# Mutating an antibody Fv against MobA

The target is molybdopterin-guanine dinucleotide biosynthesis protein MobA from *Anaerolinea* sp.

Target sequence: MTAQRPETAVTFNEWLERLAALLPGDSPNAATPREQAAILDLARVAAHTSERIAAPISAFLVGVAYASLPPDKRAEQIGELVRTLEQESLA

Starting Fv, numbered sequentially along each chain: VH: QVQLVESGPGRVKPSQTLSLTCTVSGDSIDILGSSWNWIRQPAGKELEWIGRIFHGERTNYNPSLKSRVTISVDRSKNEFSLTLNSVTAADTAVYFCGRSNFLLLDEYWGQGTLVTVSS VL: AIQMTQSPSTLSASVGDRVTITCRASQDVGKWFAWYQQKPGKAPKLLIYDIDSLQSGVPTRFSGSGSGTEFTLTISSLQPDDFASYYCQQDRLIITFGRGTKVEIK

Structure prediction before any mutation:
Amino acid sequence: MTAQRPETAVTFNEWLERLAALLPGDSPNAATPREQAAILDLARVAAHTSERIAAPISAFLVGVAYASLPPDKRAEQIGELVRTLEQESLA
Amino acid sequence: QVQLVESGPGRVKPSQTLSLTCTVSGDSIDILGSSWNWIRQPAGKELEWIGRIFHGERTNYNPSLKSRVTISVDRSKNEFSLTLNSVTAADTAVYFCGRSNFLLLDEYWGQGTLVTVSS
Amino acid sequence: AIQMTQSPSTLSASVGDRVTITCRASQDVGKWFAWYQQKPGKAPKLLIYDIDSLQSGVPTRFSGSGSGTEFTLTISSLQPDDFASYYCQQDRLIITFGRGTKVEIK
Repeated sequence: MTAQRPETAVTFNEWLERLAALLPGDSPNAATPREQAAILDLARVAAHTSERIAAPISAFLVGVAYASLPPDKRAEQIGELVRTLEQESLA
Repeated sequence: QVQLVESGPGRVKPSQTLSLTCTVSGDSIDILGSSWNWIRQPAGKELEWIGRIFHGERTNYNPSLKSRVTISVDRSKNEFSLTLNSVTAADTAVYFCGRSNFLLLDEYWGQGTLVTVSS
Repeated sequence: AIQMTQSPSTLSASVGDRVTITCRASQDVGKWFAWYQQKPGKAPKLLIYDIDSLQSGVPTRFSGSGSGTEFTLTISSLQPDDFASYYCQQDRLIITFGRGTKVEIK
């Protein structure tokens, strides 16, 4: 069954474009589709292992830690981290 | 309106592979935060979660079934699928597909399809 | 895996009764705990998520409570539509359902 949701004034993609335009840098190419999927996997594991507030904080910490990696490598490393965190939480 | 519909053979012979498809309509299978689940229920018995696949194609499987299960996505058809190898009569059940979304907190279930494992 | 022990397995009740179903997890599941209702021949329906949050469209006579490892579903005044099977579910990392409670007319 679906919970009721308010309509948004701005779509997700429009929001990301507006945010990226305000950030410094030559190219707003962060958060590729692969990175979005990986970060959401991390956010879920963080929330389910701890509390929902752990999700945004974990995403920030990981974004800082892997900032120098190319986007595909960043997504791959986040995926490996998620697998590690799940295994440790199951123990 | 989001709808999930299971399809596949109603009967599978022992030792063969059970294959089911869940067709998703009313929304994209690529929606962020989503997980796509398979659950089964033998007649008169408990619900058993089989596994799930997330938007990024990471999977979680029930440890008791993990060696025989594969869940996959076909984005071009807006579908996700279950493969269960080496079936026995114990795999006879109604199979449900489902969607949950970690961010939207919604949940959708198919109506279920009966799969009978018999000679 | 986290084991979910649900009790009772069958409960006979009359319309208007207060009904209580319990579920114990073998480990702390945090807030990742839900209750489902299932009628014969139908898919399960989510009633309560996050221990005590009612899903949209669920009557307020349903309530959830508990924390950590012990959880309760309460129906304050049983209605004819409430005769069904009820399942607890945890989803910390993988999903486990309880064995179910069948609520039958007395």

Every structure and outcome here is a computed prediction, not a laboratory measurement.

## VH Arg58His / VL Leu93His

Q: VH Arg58 in CDR-H2 forms salt bridges with target Asp41 and Glu86 and touches Val82. VL Leu93 in CDR-L3 rests against target Ser89 and Leu90. Is histidine at both positions an upgrade over the starting design?

A: No, it is a large predicted downgrade, and the starting design remains the incumbent. The candidate cannot be placed reliably on the target. Histidine, shorter and mostly neutral, probably cannot replace arginine between acidic residues, though either mutation could be responsible.

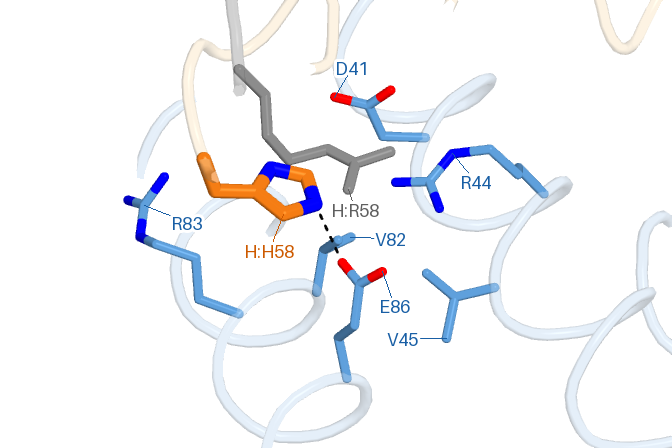
VH Arg58His near target Asp41, Val82 and Glu86, with the old side chain gray, the new one orange and target residues blue. The close-ups each come from a single predicted structure, whose polar contacts are dashed; the discussion ignores those that don't recur across predictions.

## VH Ser35Glu/Leu105Gly

Q: VH Ser35 in CDR-H1 has no stable contact, and VH Leu105 in CDR-H3 grazes target Arg5. How would you describe these mutations' impact on binding?

A: Positive, by prediction, and this candidate becomes the incumbent. VH Glu35 forms a salt bridge with target Arg44, while the glycine makes no lasting contact. The added charge pair is the likelier cause.

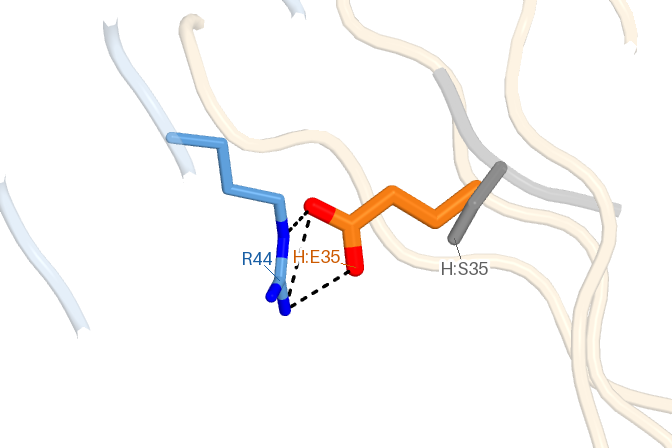
VH Ser35Glu with target Arg44.

## VL Asp91Gln/Arg92Thr

Q: In CDR-L3, VL Asp91 pairs with target Arg44, and VL Arg92 hydrogen-bonds to the target backbone from His48 to Ser50. Is there any binding penalty from glutamine and threonine here?

A: Yes, a large predicted penalty. Both keep their own backbone bonds to target His48, but the bonds to the target backbone vanish, and Arg44 loses its salt bridges to VL position 91 and VH Glu35. Leaving that arginine uncompensated is probably costly.

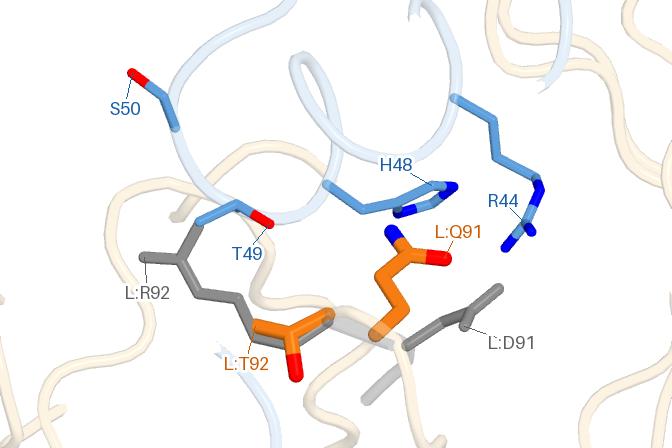
VL Asp91Gln/Arg92Thr with target Arg44, His48, Thr49 and Ser50.

## VH Trp36Leu / VL Arg92Ile

Q: VH Trp36 in CDR-H1 does not engage the target, while VL Arg92 bonds to its backbone around His48. Does this candidate show enhanced affinity over the incumbent?

A: No, predicted affinity is diminished. The isoleucine only brushes target Arg44, His48 and Thr49, and the leucine makes no contact. Lost hydrogen bonds may explain this, as may removing a tryptophan normally buried in the VH core.

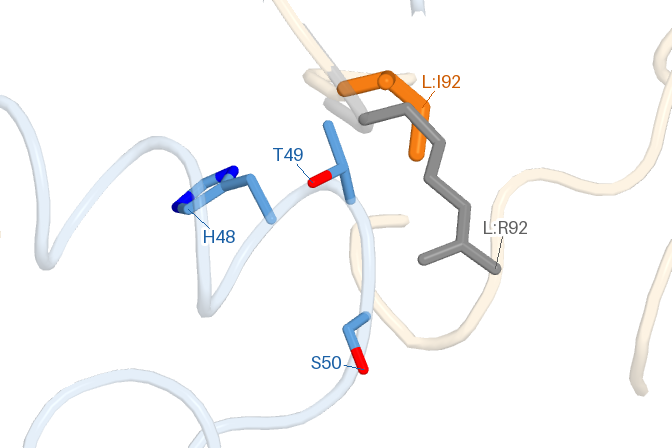
VL Arg92Ile with target His48, Thr49 and Ser50.

## VH Leu104Gln / VL Asp91Trp

Q: VH Leu104 in CDR-H3 lies against target Arg5, and VL Asp91 pairs with target Arg44. What are these mutations likely to do to binding?

A: They are predicted to diminish it. The glutamine lets go of the target. The tryptophan keeps the backbone bond to target His48 and leans on that residue, but this packing apparently cannot repay the lost salt bridge and leucine contact.

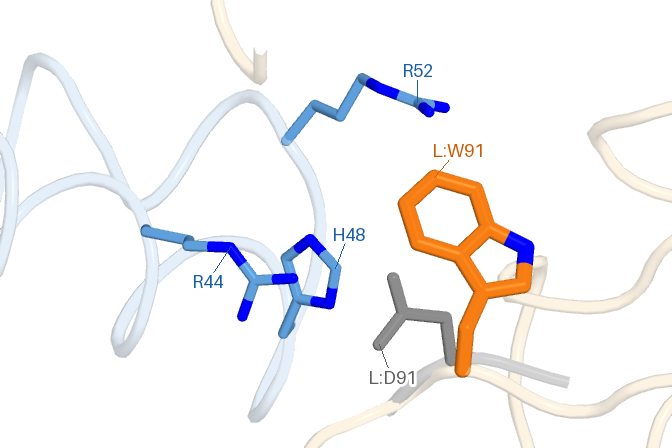
VL Asp91Trp with target Arg44, His48 and Arg52.

## VH Tyr108Met / VL Trp32His

Q: VH Tyr108 in CDR-H3 contacts target Thr2 and Ala3, and VL Trp32 in CDR-L1 covers target Ala47, His48 and Arg52. Is this candidate an upgrade for binding?

A: No, it is a predicted downgrade. The methionine disengages, and the binder shifts, with its new histidine contacting target His48, Thr49 and Ser50. The smaller ring probably cannot span the surface that tryptophan covers.

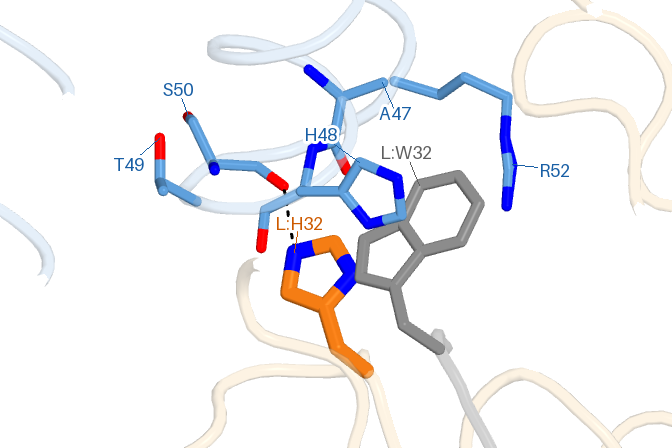
VL Trp32His with target Ala47 to Ser50 and Arg52.

## VH Ser34Asn/Leu104Asp

Q: VH Ser34 in CDR-H1 has no regular partner, and VH Leu104 touches target Arg5. How would you describe the impact of asparagine and aspartate on binding?

A: Negative, by prediction. The asparagine finds no partner either, and the aspartate's backbone bonds to target Arg52. CDR-H3 loses packing against target Leu40 and Ala47, and VL Asp91 loses its salt bridge, suggesting that a charge here unsettles neighbouring contacts.

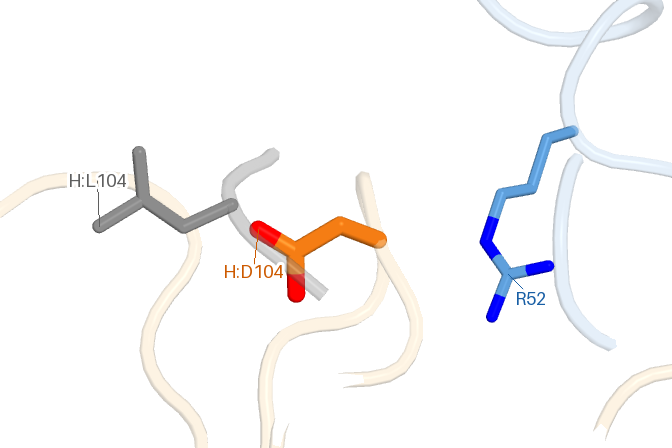
VH Leu104Asp with target Arg52, the old binder laid onto the new pose.

## VH Leu104Asp / VL Asp50Lys

Q: VH Leu104 touches target Arg5, and VL Asp50 in CDR-L2 forms a salt bridge with target Arg52. Is there any binding penalty from this pair of mutations?

A: Yes, a penalty is predicted. The aspartate holds no contact, and the lysine merely skims target Arg52. Charge repulsion is a plausible cause, although every candidate that replaces VH Leu104 has lost ground.

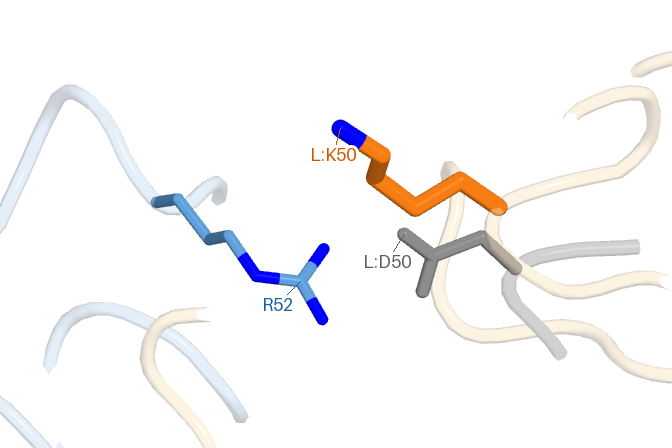
VL Asp50Lys with target Arg52.

## VH Ser100Trp / VL Lys31Glu

Q: VH Ser100 in CDR-H3 has no stable contact, and VL Lys31 in CDR-L1 just reaches target Arg52. Does this candidate show enhanced affinity?

A: Yes, predicted affinity is enhanced, and both mutations carry forward. VL Glu31 forms a salt bridge with target Arg52, plausibly turning repulsion into attraction. The tryptophan does not engage the target, so any contribution from it is presumably indirect.

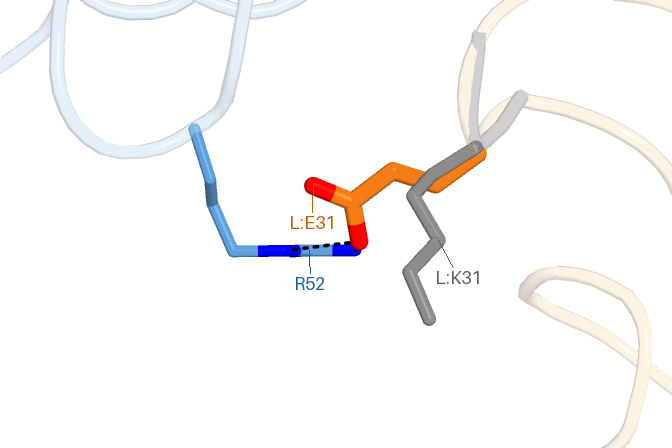
VL Lys31Glu with target Arg52.

## VH Glu35Ala / VL Trp32Tyr

Q: VH Glu35 pairs with target Arg44, while VL Trp32 covers target Ala47, His48 and Arg52 and bonds to the Ala47 backbone. What are alanine and tyrosine likely to do to binding?

A: They are predicted to diminish it sharply. The tyrosine covers the same residues and hydrogen-bonds to target Arg52 instead, but the alanine reaches nothing. The missing salt bridge is therefore the stronger suspect.

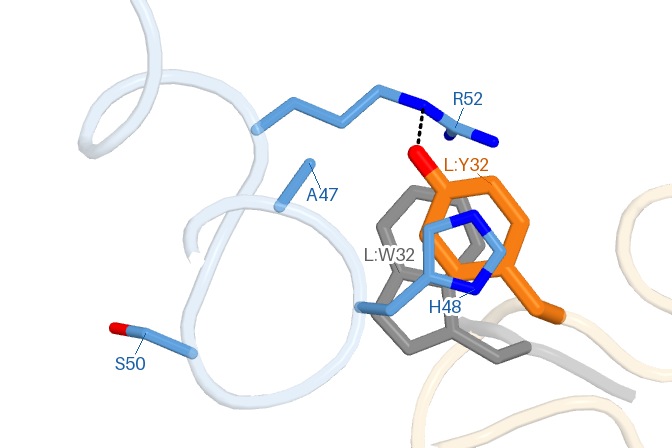
VL Trp32Tyr with target Ala47, His48, Ser50 and Arg52.

## VL Asp91Arg/Arg92Ser

Q: VL Asp91 pairs with target Arg44, and VL Arg92 bonds to the backbone of target His48 and Ser50. Is this candidate an upgrade for binding?

A: No, it is a severe predicted downgrade, with no dependable binding arrangement. The new arginine would probably repel target Arg44, and serine may be too short to reach the target backbone.

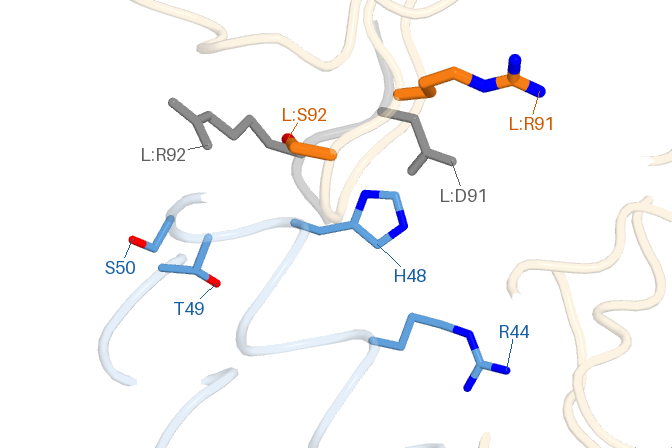
VL Asp91Arg/Arg92Ser with target Arg44, His48, Thr49 and Ser50.

## VL Ser56Leu/Ile94Trp

Q: VL Ser56 in CDR-L2 hydrogen-bonds to target Thr2 and Ala3, and VL Ile94 in CDR-L3 grazes target Leu90. How would you describe these mutations' impact on binding?

A: Negligible, by prediction, so the incumbent stays. The leucine releases the target's N-terminus, while the tryptophan settles against target Leu90 as VL Leu93 loses that contact. Gains and losses may simply cancel.

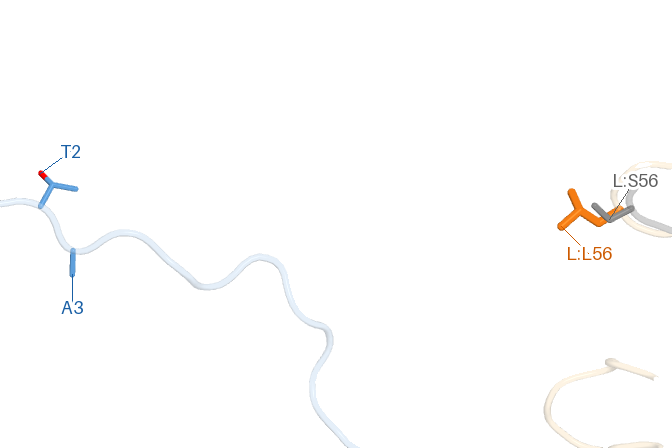
VL Ser56Leu with target Thr2 and Ala3.

## VH Leu32Phe / VL Glu31Asp

Q: VH Leu32 in CDR-H1 sits against target Phe12 and Leu40, and VL Glu31 pairs with target Arg52. Is there any binding penalty from these mutations?

A: Yes, a penalty is predicted. The phenylalanine keeps those contacts and adds target Gln36, and the aspartate keeps the salt bridge. The contacts do not explain this result.

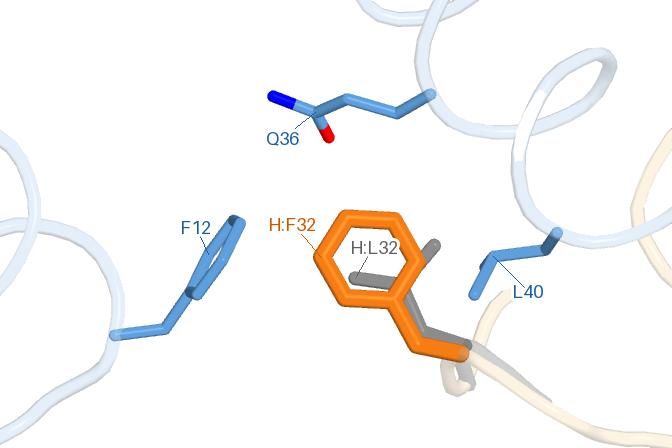
VH Leu32Phe with target Phe12, Gln36 and Leu40.

## VH Phe102Met / VL Ile94Leu

Q: VH Phe102 in CDR-H3 lies against target Leu40 and Arg44, and VL Ile94 hardly reaches target Leu90. Does this candidate show enhanced affinity?

A: Yes, predicted affinity is enhanced, making it the incumbent. The methionine touches only target Arg44, the leucine nestles against target Leu90, and VH His55 gains contact with target Ala37. Leucine's different branching or methionine's flexibility may improve the fit, but their effects cannot be separated.

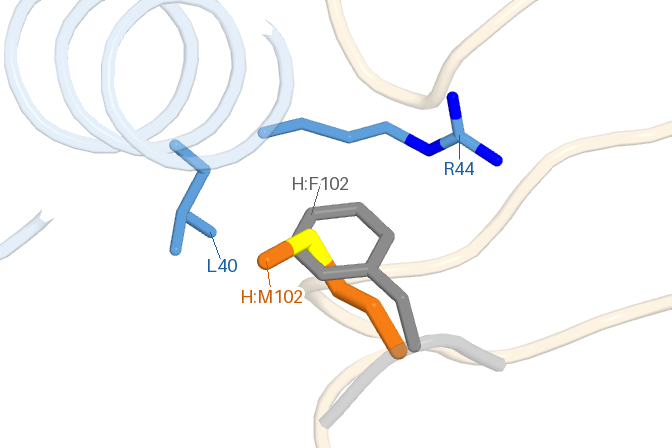
VH Phe102Met with target Leu40 and Arg44.

## VH Gly56Asp/Gly105Asp

Q: VH Gly56 in CDR-H2 brushes target Ala37, and VH Gly105 has no lasting contact. What is aspartate at both likely to do to binding?

A: It is predicted to diminish it greatly. VH Asp56 makes a backbone bond to target Arg83 but sits near target Asp41, and VH Asp105 only skims target Arg5. The binder shifts, and VH Leu32 leaves target Phe12. Like-charge repulsion and lost glycine flexibility are both plausible causes.

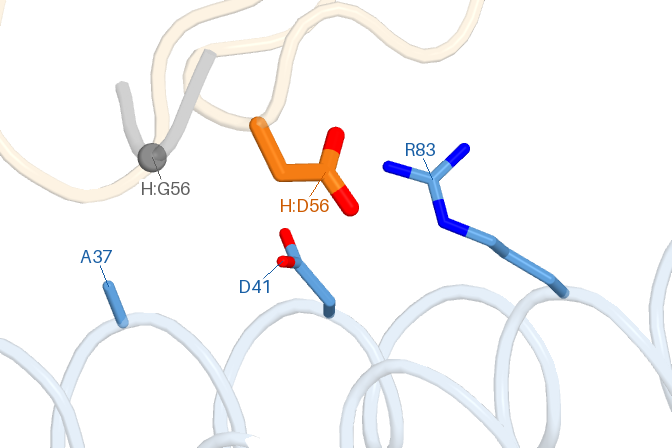
VH Gly56Asp with target Ala37, Asp41 and Arg83.

## VH Glu35Ser / VL Leu94Ile

Q: VH Glu35 pairs with target Arg44, and VL Leu94 rests on target Leu90. Is restoring both starting residues an upgrade for binding?

A: No, it is a large predicted downgrade. Neither restored residue holds the target. Together with the VH Glu35Ala candidate, this suggests that the glutamate matters greatly, although it never changes alone.

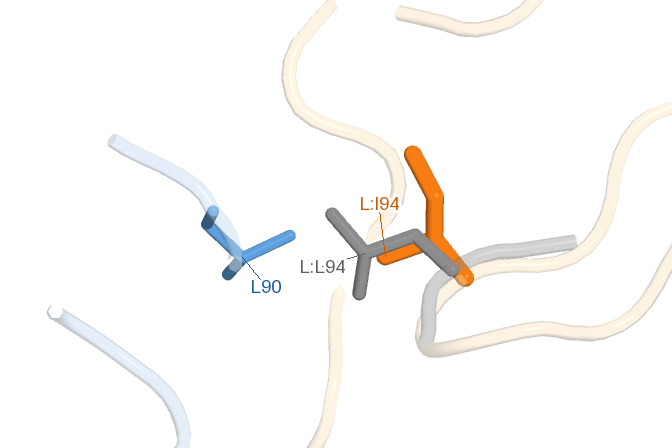
VL Leu94Ile with target Leu90.

## VH Leu32Ile/Met102Asp

Q: VH Leu32 touches target Phe12 and Leu40, and VH Met102 lies along target Arg44. How would you describe these mutations' impact on binding?

A: Negligible, by prediction, and neither is kept. The isoleucine retains the packing and adds target Gln36, while the aspartate pairs with target Arg44 and hydrogen-bonds to His48. That arginine already has acidic partners, so another may barely repay the cost of shedding water.

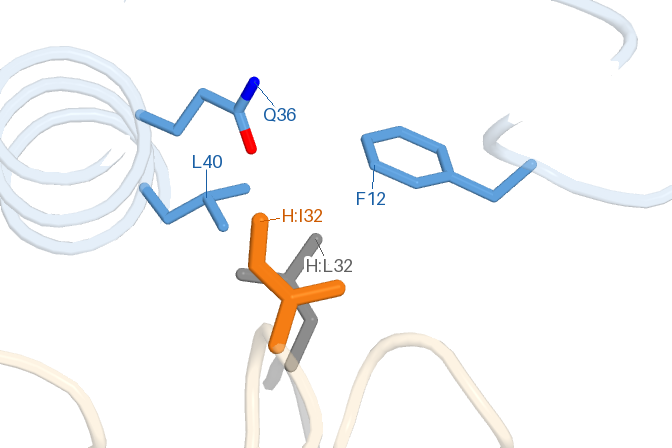
VH Leu32Ile with target Phe12, Gln36 and Leu40.

## VH Leu103Tyr / VL Tyr49His

Q: VH Leu103 in CDR-H3 contacts target Leu40, and framework residue VL Tyr49 has no stable target contact. Is there any binding penalty from these mutations?

A: None is predicted, and no bonus either, so the incumbent stays. VH Tyr103 keeps the packing and bonds to the backbone of target Leu40 and Arg44, while the histidine stays unengaged. Lost VL hydrogen bonds to target His48 may offset the gain.

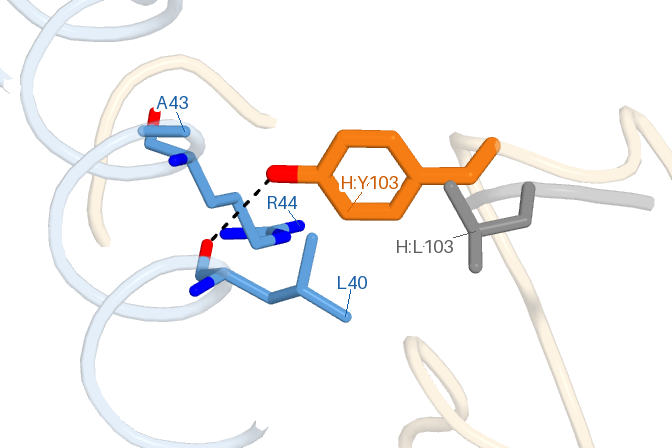
VH Leu103Tyr with target Leu40, Ala43 and Arg44.

## VH Ser35Glu/Ser100Trp/Phe102Met/Leu105Gly and VL Lys31Glu/Ile94Leu

The best design overall carries these mutations. It is predicted to bind far better than the starting Fv, with moderate confidence in the modelled interface.

Final sequence: VH: QVQLVESGPGRVKPSQTLSLTCTVSGDSIDILGSEWNWIRQPAGKELEWIGRIFHGERTNYNPSLKSRVTISVDRSKNEFSLTLNSVTAADTAVYFCGRWNMLLGDEYWGQGTLVTVSS VL: AIQMTQSPSTLSASVGDRVTITCRASQDVGEWFAWYQQKPGKAPKLLIYDIDSLQSGVPTRFSGSGSGTEFTLTISSLQPDDFASYYCQQDRLLITFGRGTKVEIK

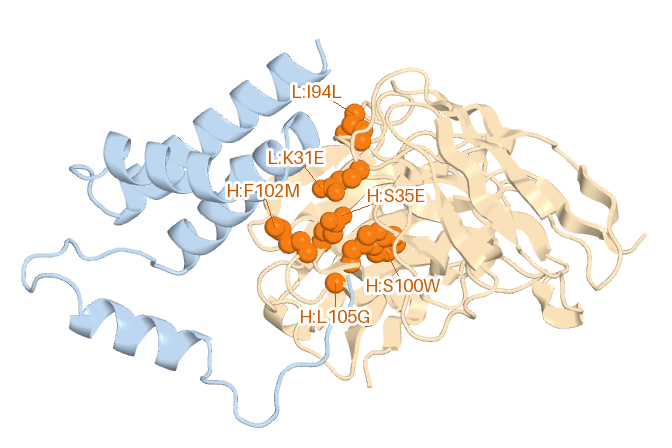
The whole final complex, with the target pale blue, the binder pale orange and side chains that differ from the start as orange spheres.

## What this target wants from a binder

Because the mutations come in pairs, each position's role is an inference. Above all, the predictions favor acidic partners for the target's arginines: VH Glu35 and VL Asp91 for target Arg44, and VL Glu31 and Asp50 for target Arg52. A further acid at VH position 102 brings no evident gain. Opposite target Asp41 and Glu86, they favor a long, basic side chain, VH Arg58.

Around target His48, they favor the broad ring of VL Trp32 and hydrogen bonding from VL Arg92. Aliphatic side chains suit the surrounding surface: VH Leu32 and Leu103 at target Leu40, VH Met102 along target Arg44, and VL Leu93 and Leu94 at target Leu90.

The predictions disfavor removing or reversing the binder's paired acids, placing an acid near target Asp41, and making VH Leu104 polar. Extra contacts alone do not ensure better predicted binding.